# Side-chain replacements in a minibinder against an Azonexaceae lipoprotein

A surface that mixes hydrocarbon with charge poses a chemical problem: a binder must cover the nonpolar side chains without stranding polar groups away from water. The site on this putative lipoprotein from Azonexaceae was such a surface, with aliphatic strand residues lying beside charged side chains and polar loops. An 89-residue minibinder addressed it mainly through its third and fourth helices.

Target sequence (possibly a single domain): MLLSGCAQVSALQMAGTAVGMVLEATGVTKKDNGDQSKITKDLPIRIFAGDQLNLTSNSKPLSLVIKIYVLRSSERLKTLTYPQITSTESEKEALGDELISVREIILLPGKSYDAVLKIPGDATTIGVVGMFRAPYSSRWKLAFDSKQSFDSGITIGAHACALSASKGALVTEISPESVRSLVGIQCNS

Starting binder: NSYKEYILVKKLLARLLAEAKKMPEDKRAEFIYGVLNTFAKYHKHGESPERLVIDLLKAFLSVDLEDDILYELNKIPLEFLDEVRKANQ

Predicted complex (target, then binder):
């Protein structure tokens, strides 16, 4: 094996999901007034897709771009709108100094993405958005309290036009407990 | 980036431009502009094939395409990425 190069690391990342792609973070700040912000703690995250993912109006499944934000607070995520996430520039402007990092992945129908987030001490919130073709209401966006989520991890379902949250401590002003189910969701509008 | 990757990137662009010819005229220019901008950023910044694919999928959503066209287009960057991954093994 080699592989003194990183071929095995690359294969492991690709094998993590058929759809999982990790992009380098944006919004990283260089301001560091102590060591606590550089110390990270591991938070496992799983996102799984149903077979009927991101449906077209005639019920054909599409892949889904998902963004995972590590944030200093939840205030700007609360007011973040769907048009603002369509470009990296508008997203970074909207989230401002709250954005520590962003990871973007591609999720395929019926597949899952498993990862471990490195959560710095100044992070309070994990945001997850799905770039659905036709999202149901605000169900394209979820928010979790990072510190309260370490024990359970975060587990998210991605569906026809909505995200659901089965594990993780919710930031309820953004993600009320109803996000744990799909009751009342109607897609393909 | 390997020579195999370079060839696959060129094939991807050519295939997307060929699909643009099948689109209604009122959508074609916007689609081509989004694709060319995405490839320009990829080349200018030395982006990964994964970044290119994600940015293409996002660009497709920004054009109001018919569902059947969007469904077929959604597959093309994913096929390219699979080919790149196989070439790197």
């Amino acid at each position: 094996m080699l592989l003194s190069g990183c071929a095995q690391v690359s294969a492991l990342q690709m094998a993590g999901t058929a759809v999982g792609m990790v992009l380098e973070a944006t919004g990283v700040t260089k301001k560091d007034n102590g060591d606590q912000s550089k110390i990270t703690k591991d938070l496992p995250i799983r996102i799984f897709a149903g077979d009927q993912l991101n449906l077209t109006s005639n019920s054909k499944p599409l892949s889904l771009v998902i963004k995972i934000y590590v944030l200093r607070s939840s205030e700007r995520l609360k007011t973040l709108t769907y048009p603002q996430i369509t470009s990296t520039e508008s997203e970074k402007e909207a989230l401002g100094d709250e954005l520590i990092s962003v990871r973007e992945i591609i999720l395929l129908p019926g597949k899952s993405y498993d990862a471990v987030l490195k959560i710095p001490g100044d992070a309070t919130t994990i945001g997850v958005v799905g770039m659905f073709r036709a999202p149901y209401s605000s169900r394209w966006k979820l928010a979790f309290d990072s510190k309260q989520s370490f024990d359970s991890g975060i587990t998210i379902g991605a569906h026809a036009c909505a995200l659901s949250a089965s594990k993780g401590a919710l930031v309820t002003e953004i993600s009320p407990e109803s996000v744990r189910s799909l009751v009342g969701i109607q897609c393909n509008s | 980036n390997s020579y195999k990757e370079y060839i696959l990137v060129k094939k991807l662009l050519a295939r997307l431009l060929a699909e643009a010819k099948k689109m209604p005229e009122d959508k074609r220019a916007e689609f081509i502009y989004g694709v060319l901008n995405t490839f320009a950023k990829y080349h200018k910044h030395g982006e990964s094939p994964e970044r290119l694919v994600i940015d293409l999928l996002k660009a497709f959503l920004s054009v109001d395409l018919e569902d059947d066209i969007l469904y077929e287009l959604n597959k093309i960057p994913l096929e390219f990425l699979d080919e790149v991954r196989k070439a790197n093994q």

All structures and outcomes described here were computed, and none was tested by experiment. Each mutant was made from, and compared with, the best design so far, called the template. Residues belong to the binder unless assigned to the target.

## N74H+R85K

In helix 4, N74 lay against target L62 and hydrogen-bonded to target S63, while R85 touched target M14 and bonded to the backbone of target G20. Predicted binding was essentially unchanged. H74 kept only the packing, and K85 merely grazed target M14, suggesting that the lost hydrogen bonds were dispensable here. The template was retained.

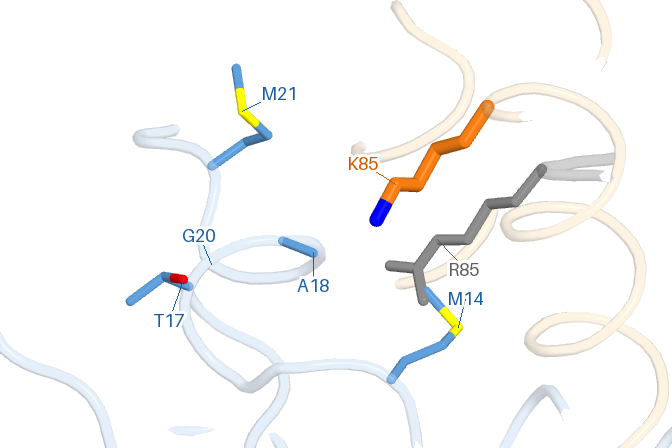
R85K near target M14, G20 and M21, with the old side chain gray, the new one orange and target residues blue. Only one of the repeated predictions is pictured each time, with dashes for its possible hydrogen bonds; a bond that most other predictions lack is treated as absent in the text.

## L61V

L61, in helix 3, rested on target M131 and R133. The mutant ranked about level with the template and was not adopted. The binder shifted and the shorter valine met target Y82 instead, apparently trading one contact surface for an equivalent one.

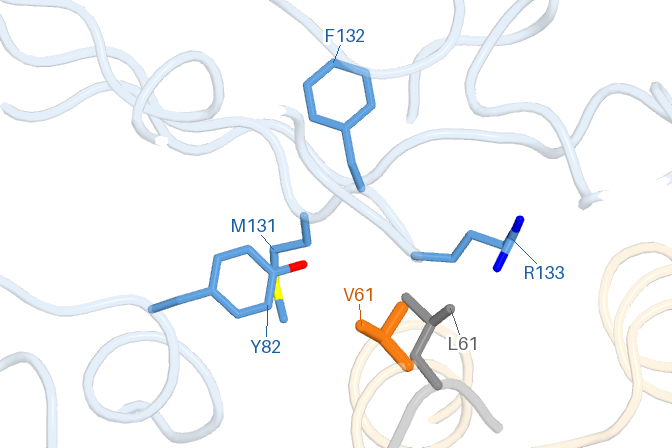
L61V with target Y82, M131 and R133.

## L70I

L70 packed between helix 4 and target L62 and R133. Moving its branch point left computed binding about the same. Isoleucine reached the same partners, which probably explains the tolerance, and leucine stayed.

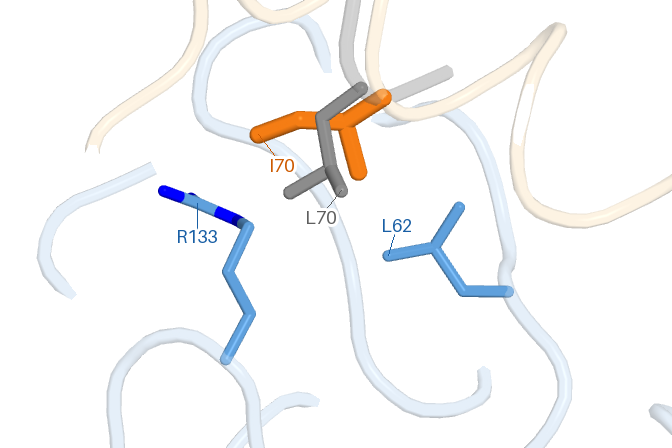
L70I beside target L62 and R133.

## L57V+K58E

In helix 3, L57 covered target V65 and I106. K58 touched target V65 and M131 and formed a salt bridge with target E104, despite lying near target K67. Predicted binding was sharply reduced. V57 kept both partners, whereas E58 paired with target K67 but faced the like charge of target E104. Repulsion or thinner packing could have been responsible, and neither replacement was kept.

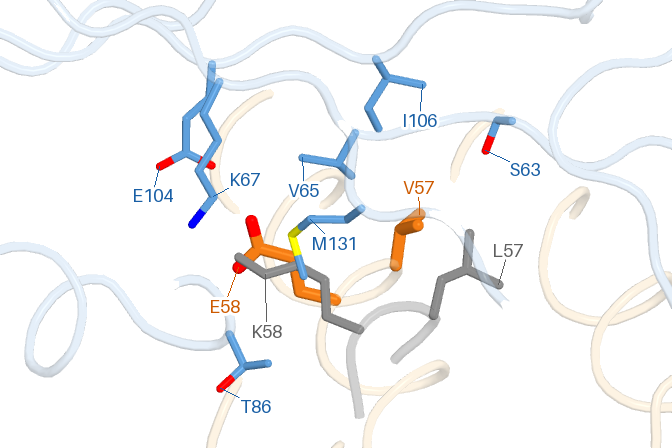
L57V+K58E with target V65, K67, E104, I106 and M131.

## D67L

D67, in helix 4, sat against target T56 and S57, hydrogen-bonding to the serine's side chain and backbone and forming a salt bridge with target R133. This mutant was predicted to bind much worse and was discarded. In a shifted pose, leucine touched all these residues but could make none of the polar bonds, so packing seemed a poor substitute for the carboxylate.

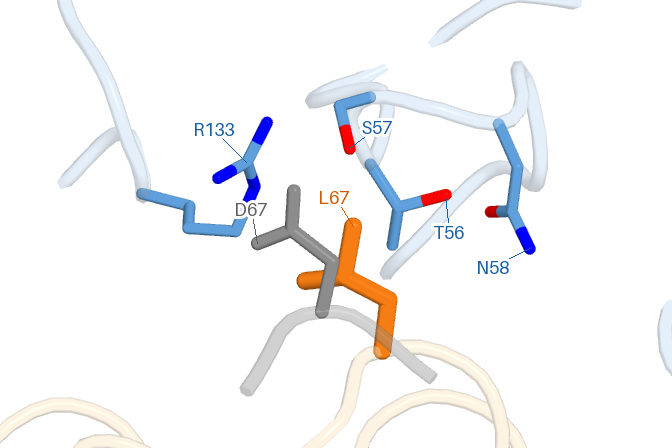
D67L among target T56, S57, N58 and R133.

## K58M

This replacement removed the charge of K58, which paired with target E104 near target K67. Computed binding hardly moved, and the template stood. The pose shifted and methionine touched only target M131. The salt bridge thus appeared expendable, perhaps because repulsion from target K67 vanished with it.

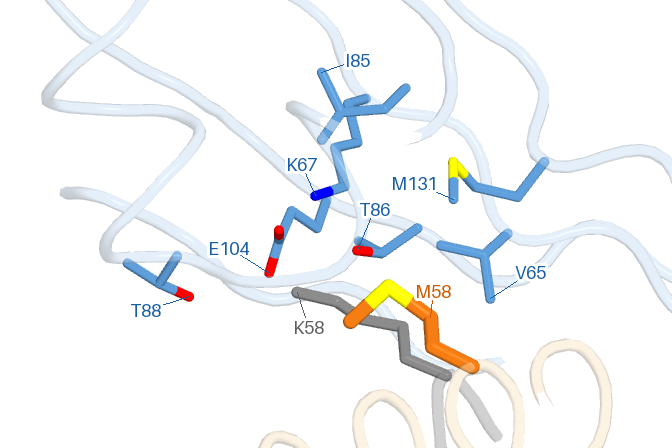
K58M near target K67, E104 and M131.

## K58R+D67Y

Both K58, the partner of target E104, and D67, the partner of target S57 and R133, were enlarged. A large predicted loss ruled the pair out. R58 preserved its salt bridge and added a hydrogen bond to the backbone of target I85, while Y67 merely lay against target T56 and N58. Given the D67L result, the tyrosine was the likelier cause, although it was not tested alone.

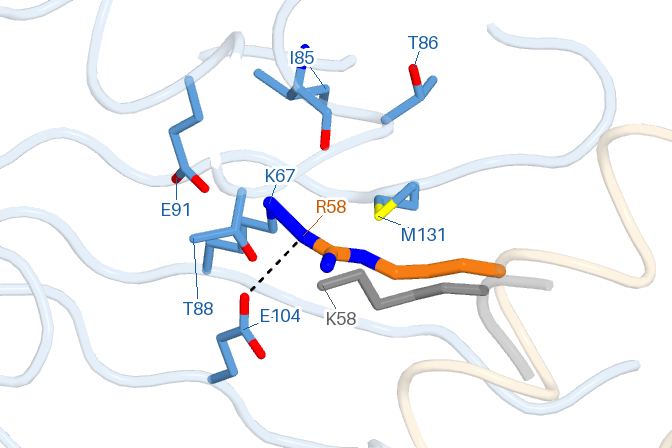
K58R with target K67, I85, E104 and M131.

## L61V+L65P

Replacement of L61, which contacted target M131 and R133, was combined here with proline at L65, a loop residue lacking any steady target contact. Predicted binding improved, and this mutant became the template. V61 again met target Y82, and P65 only brushed target R133. Nearby, however, D64 gained a salt bridge with target R133, and D67 gained a hydrogen bond to the backbone of target N58. Since L61V alone had been neutral, proline, by itself or together with valine, may have stiffened the loop and positioned these aspartates.

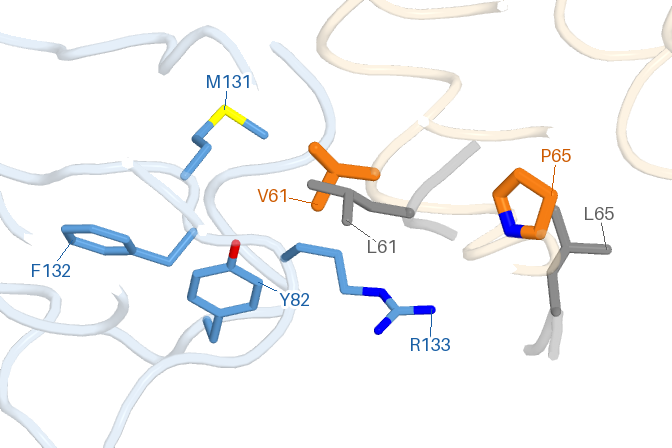
L61V+L65P with target Y82, M131 and R133.

## I54D+V61I

I54, in helix 3, lay on target M21, E104 and I106, and V61 on target Y82. Computed binding went down steeply, so both replacements were dropped. The binder moved, I61 met target M131, and D54 lost the isoleucine's packing while placing a negative charge beside target E104. The aspartate was the more plausible culprit, though the pairing prevented a firm assignment.

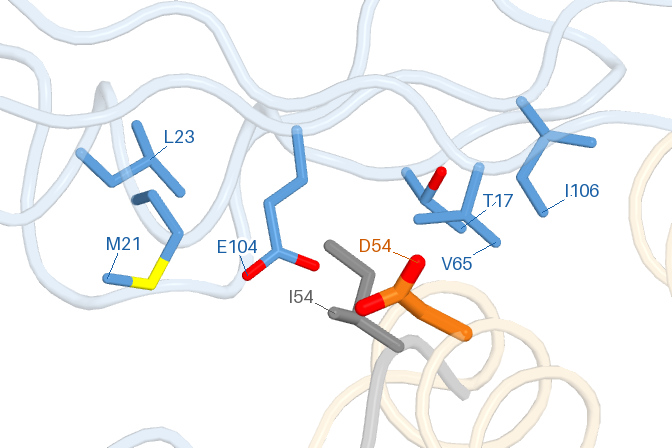
I54D near target M21, L23, E104 and I106.

## Y71I

Y71, in helix 4, leaned on target K60. The isoleucine mutant ranked about the same and was not carried forward. It kept that contact, suggesting that the ring was unnecessary. As the pose shifted, D67 lost its salt bridge but gained hydrogen bonds to target T56 and N58, which may have compensated.

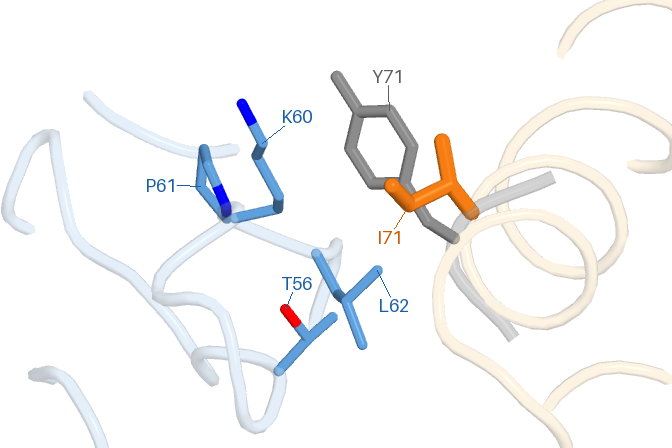
Y71I beside target K60, P61 and L62.

## L57D+D67N

L57 covered target V65 and I106, while D67 bonded to target S57, N58 and R133. The mutant ranked far worse and was set aside. In the altered pose, D57 lost target I106, and N67 kept a hydrogen bond to target S57 but neither the backbone bonds nor the salt bridge. Charge on a nonpolar patch and a weakened polar network were both credible causes.

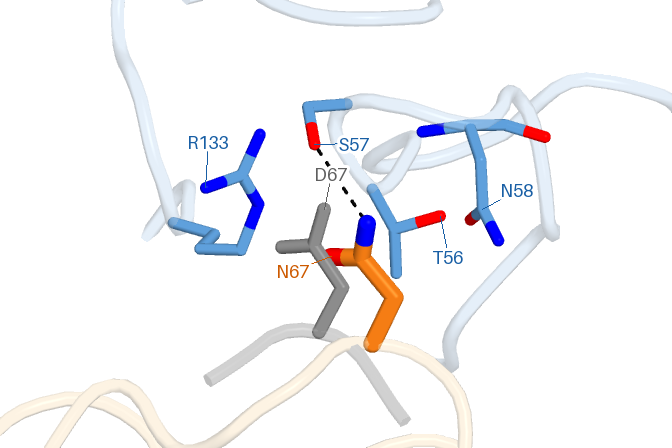
D67N with target T56, S57, N58 and R133.

## L78T

L78 extended from helix 4 onto target I106. Predicted binding fell markedly, and leucine was retained. The binder shifted, and threonine touched target L108 instead. A short, partly polar side chain probably covered this hydrophobic surface too poorly, even though L81 gained contact with target M21.

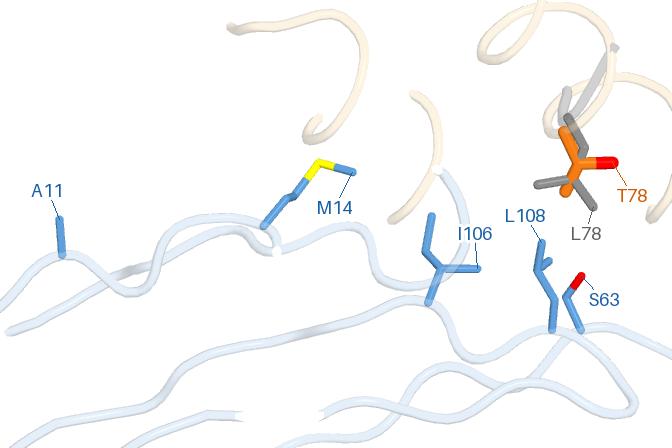
L78T near target I106 and L108.

## L70M

L70 still rested on target L62 and R133. Methionine brought no appreciable predicted gain or loss, leaving the template as it was. Like isoleucine, it preserved both contacts, implying that nonpolar bulk mattered more here than exact shape.

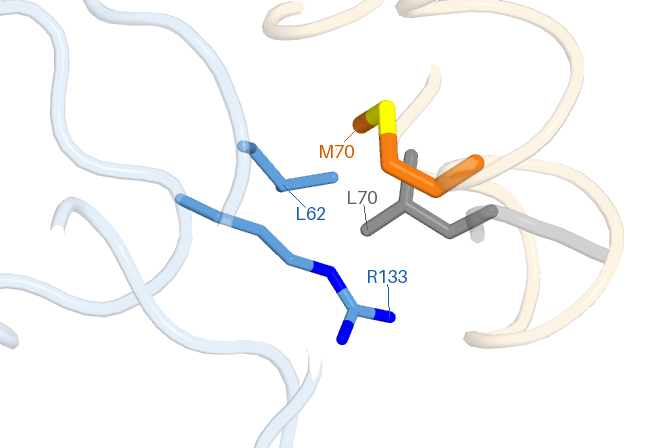
L70M beside target L62 and R133.

## R51K+D67Q

R51, in helix 3, formed a salt bridge with target E104, and D67 linked target S57, N58 and R133. Predicted binding was reduced, though less severely than in the other mutants at position 67, and the pair was rejected. K51 gave up the bridge and lay against target L23. Q67 kept a hydrogen bond to the backbone of target S57, but neither it nor D64 formed a salt bridge with target R133. Any of these losses could have contributed.

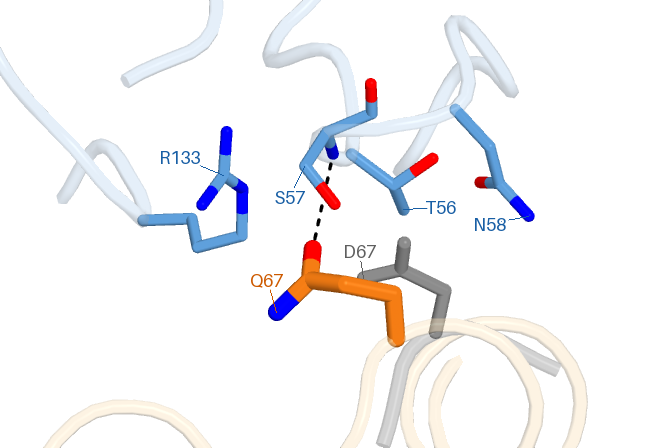
D67Q among target T56, S57, N58 and R133.

## N74D

N74 packed against target L62 and S63 and hydrogen-bonded to the serine's side chain and backbone. Computed binding went up, making this mutant the template. The pose shifted, but aspartate made the same contacts, so these did not explain the gain. A carboxylate may simply have accepted hydrogen bonds more strongly than the amide.

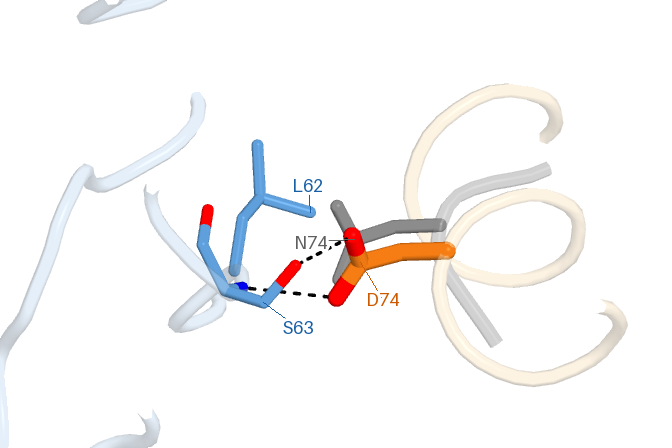
N74D with target L62 and S63.

## What the predictions favored at this site

The best design, L61V+L65P+N74D, was predicted to bind better than the starting binder, and its interface was modelled with confidence.

Final binder: NSYKEYILVKKLLARLLAEAKKMPEDKRAEFIYGVLNTFAKYHKHGESPERLVIDLLKAFVSVDPEDDILYELDKIPLEFLDEVRKANQ

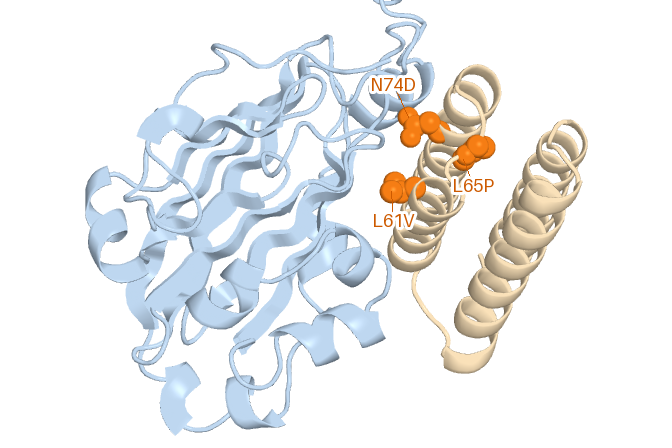
The final complex, with the target pale blue, the binder pale orange and side chains differing from the start as orange spheres.

The predictions favored a hydrophobic face formed by I54, L57 and L78 over target I106 and its neighbors V65, L23 and L108. Beside it they favored acidic residues: D67 against target S57 and R133, D74 against target S63, and D64 reaching target R133 from a loop containing P65, in combination with V61. Positions 61, 70 and 71 accepted the alternative nonpolar side chains tried singly, and position 58 accepted methionine as well as lysine.

The clearest changes to avoid were leucine at 67 and threonine at 78, each a large predicted loss on its own. Every mutant lacking D67 ranked worse. Acids at 54, 57 or 58, near target E104 or the hydrophobic patch, also appeared unfavorable, although each was examined only alongside another replacement.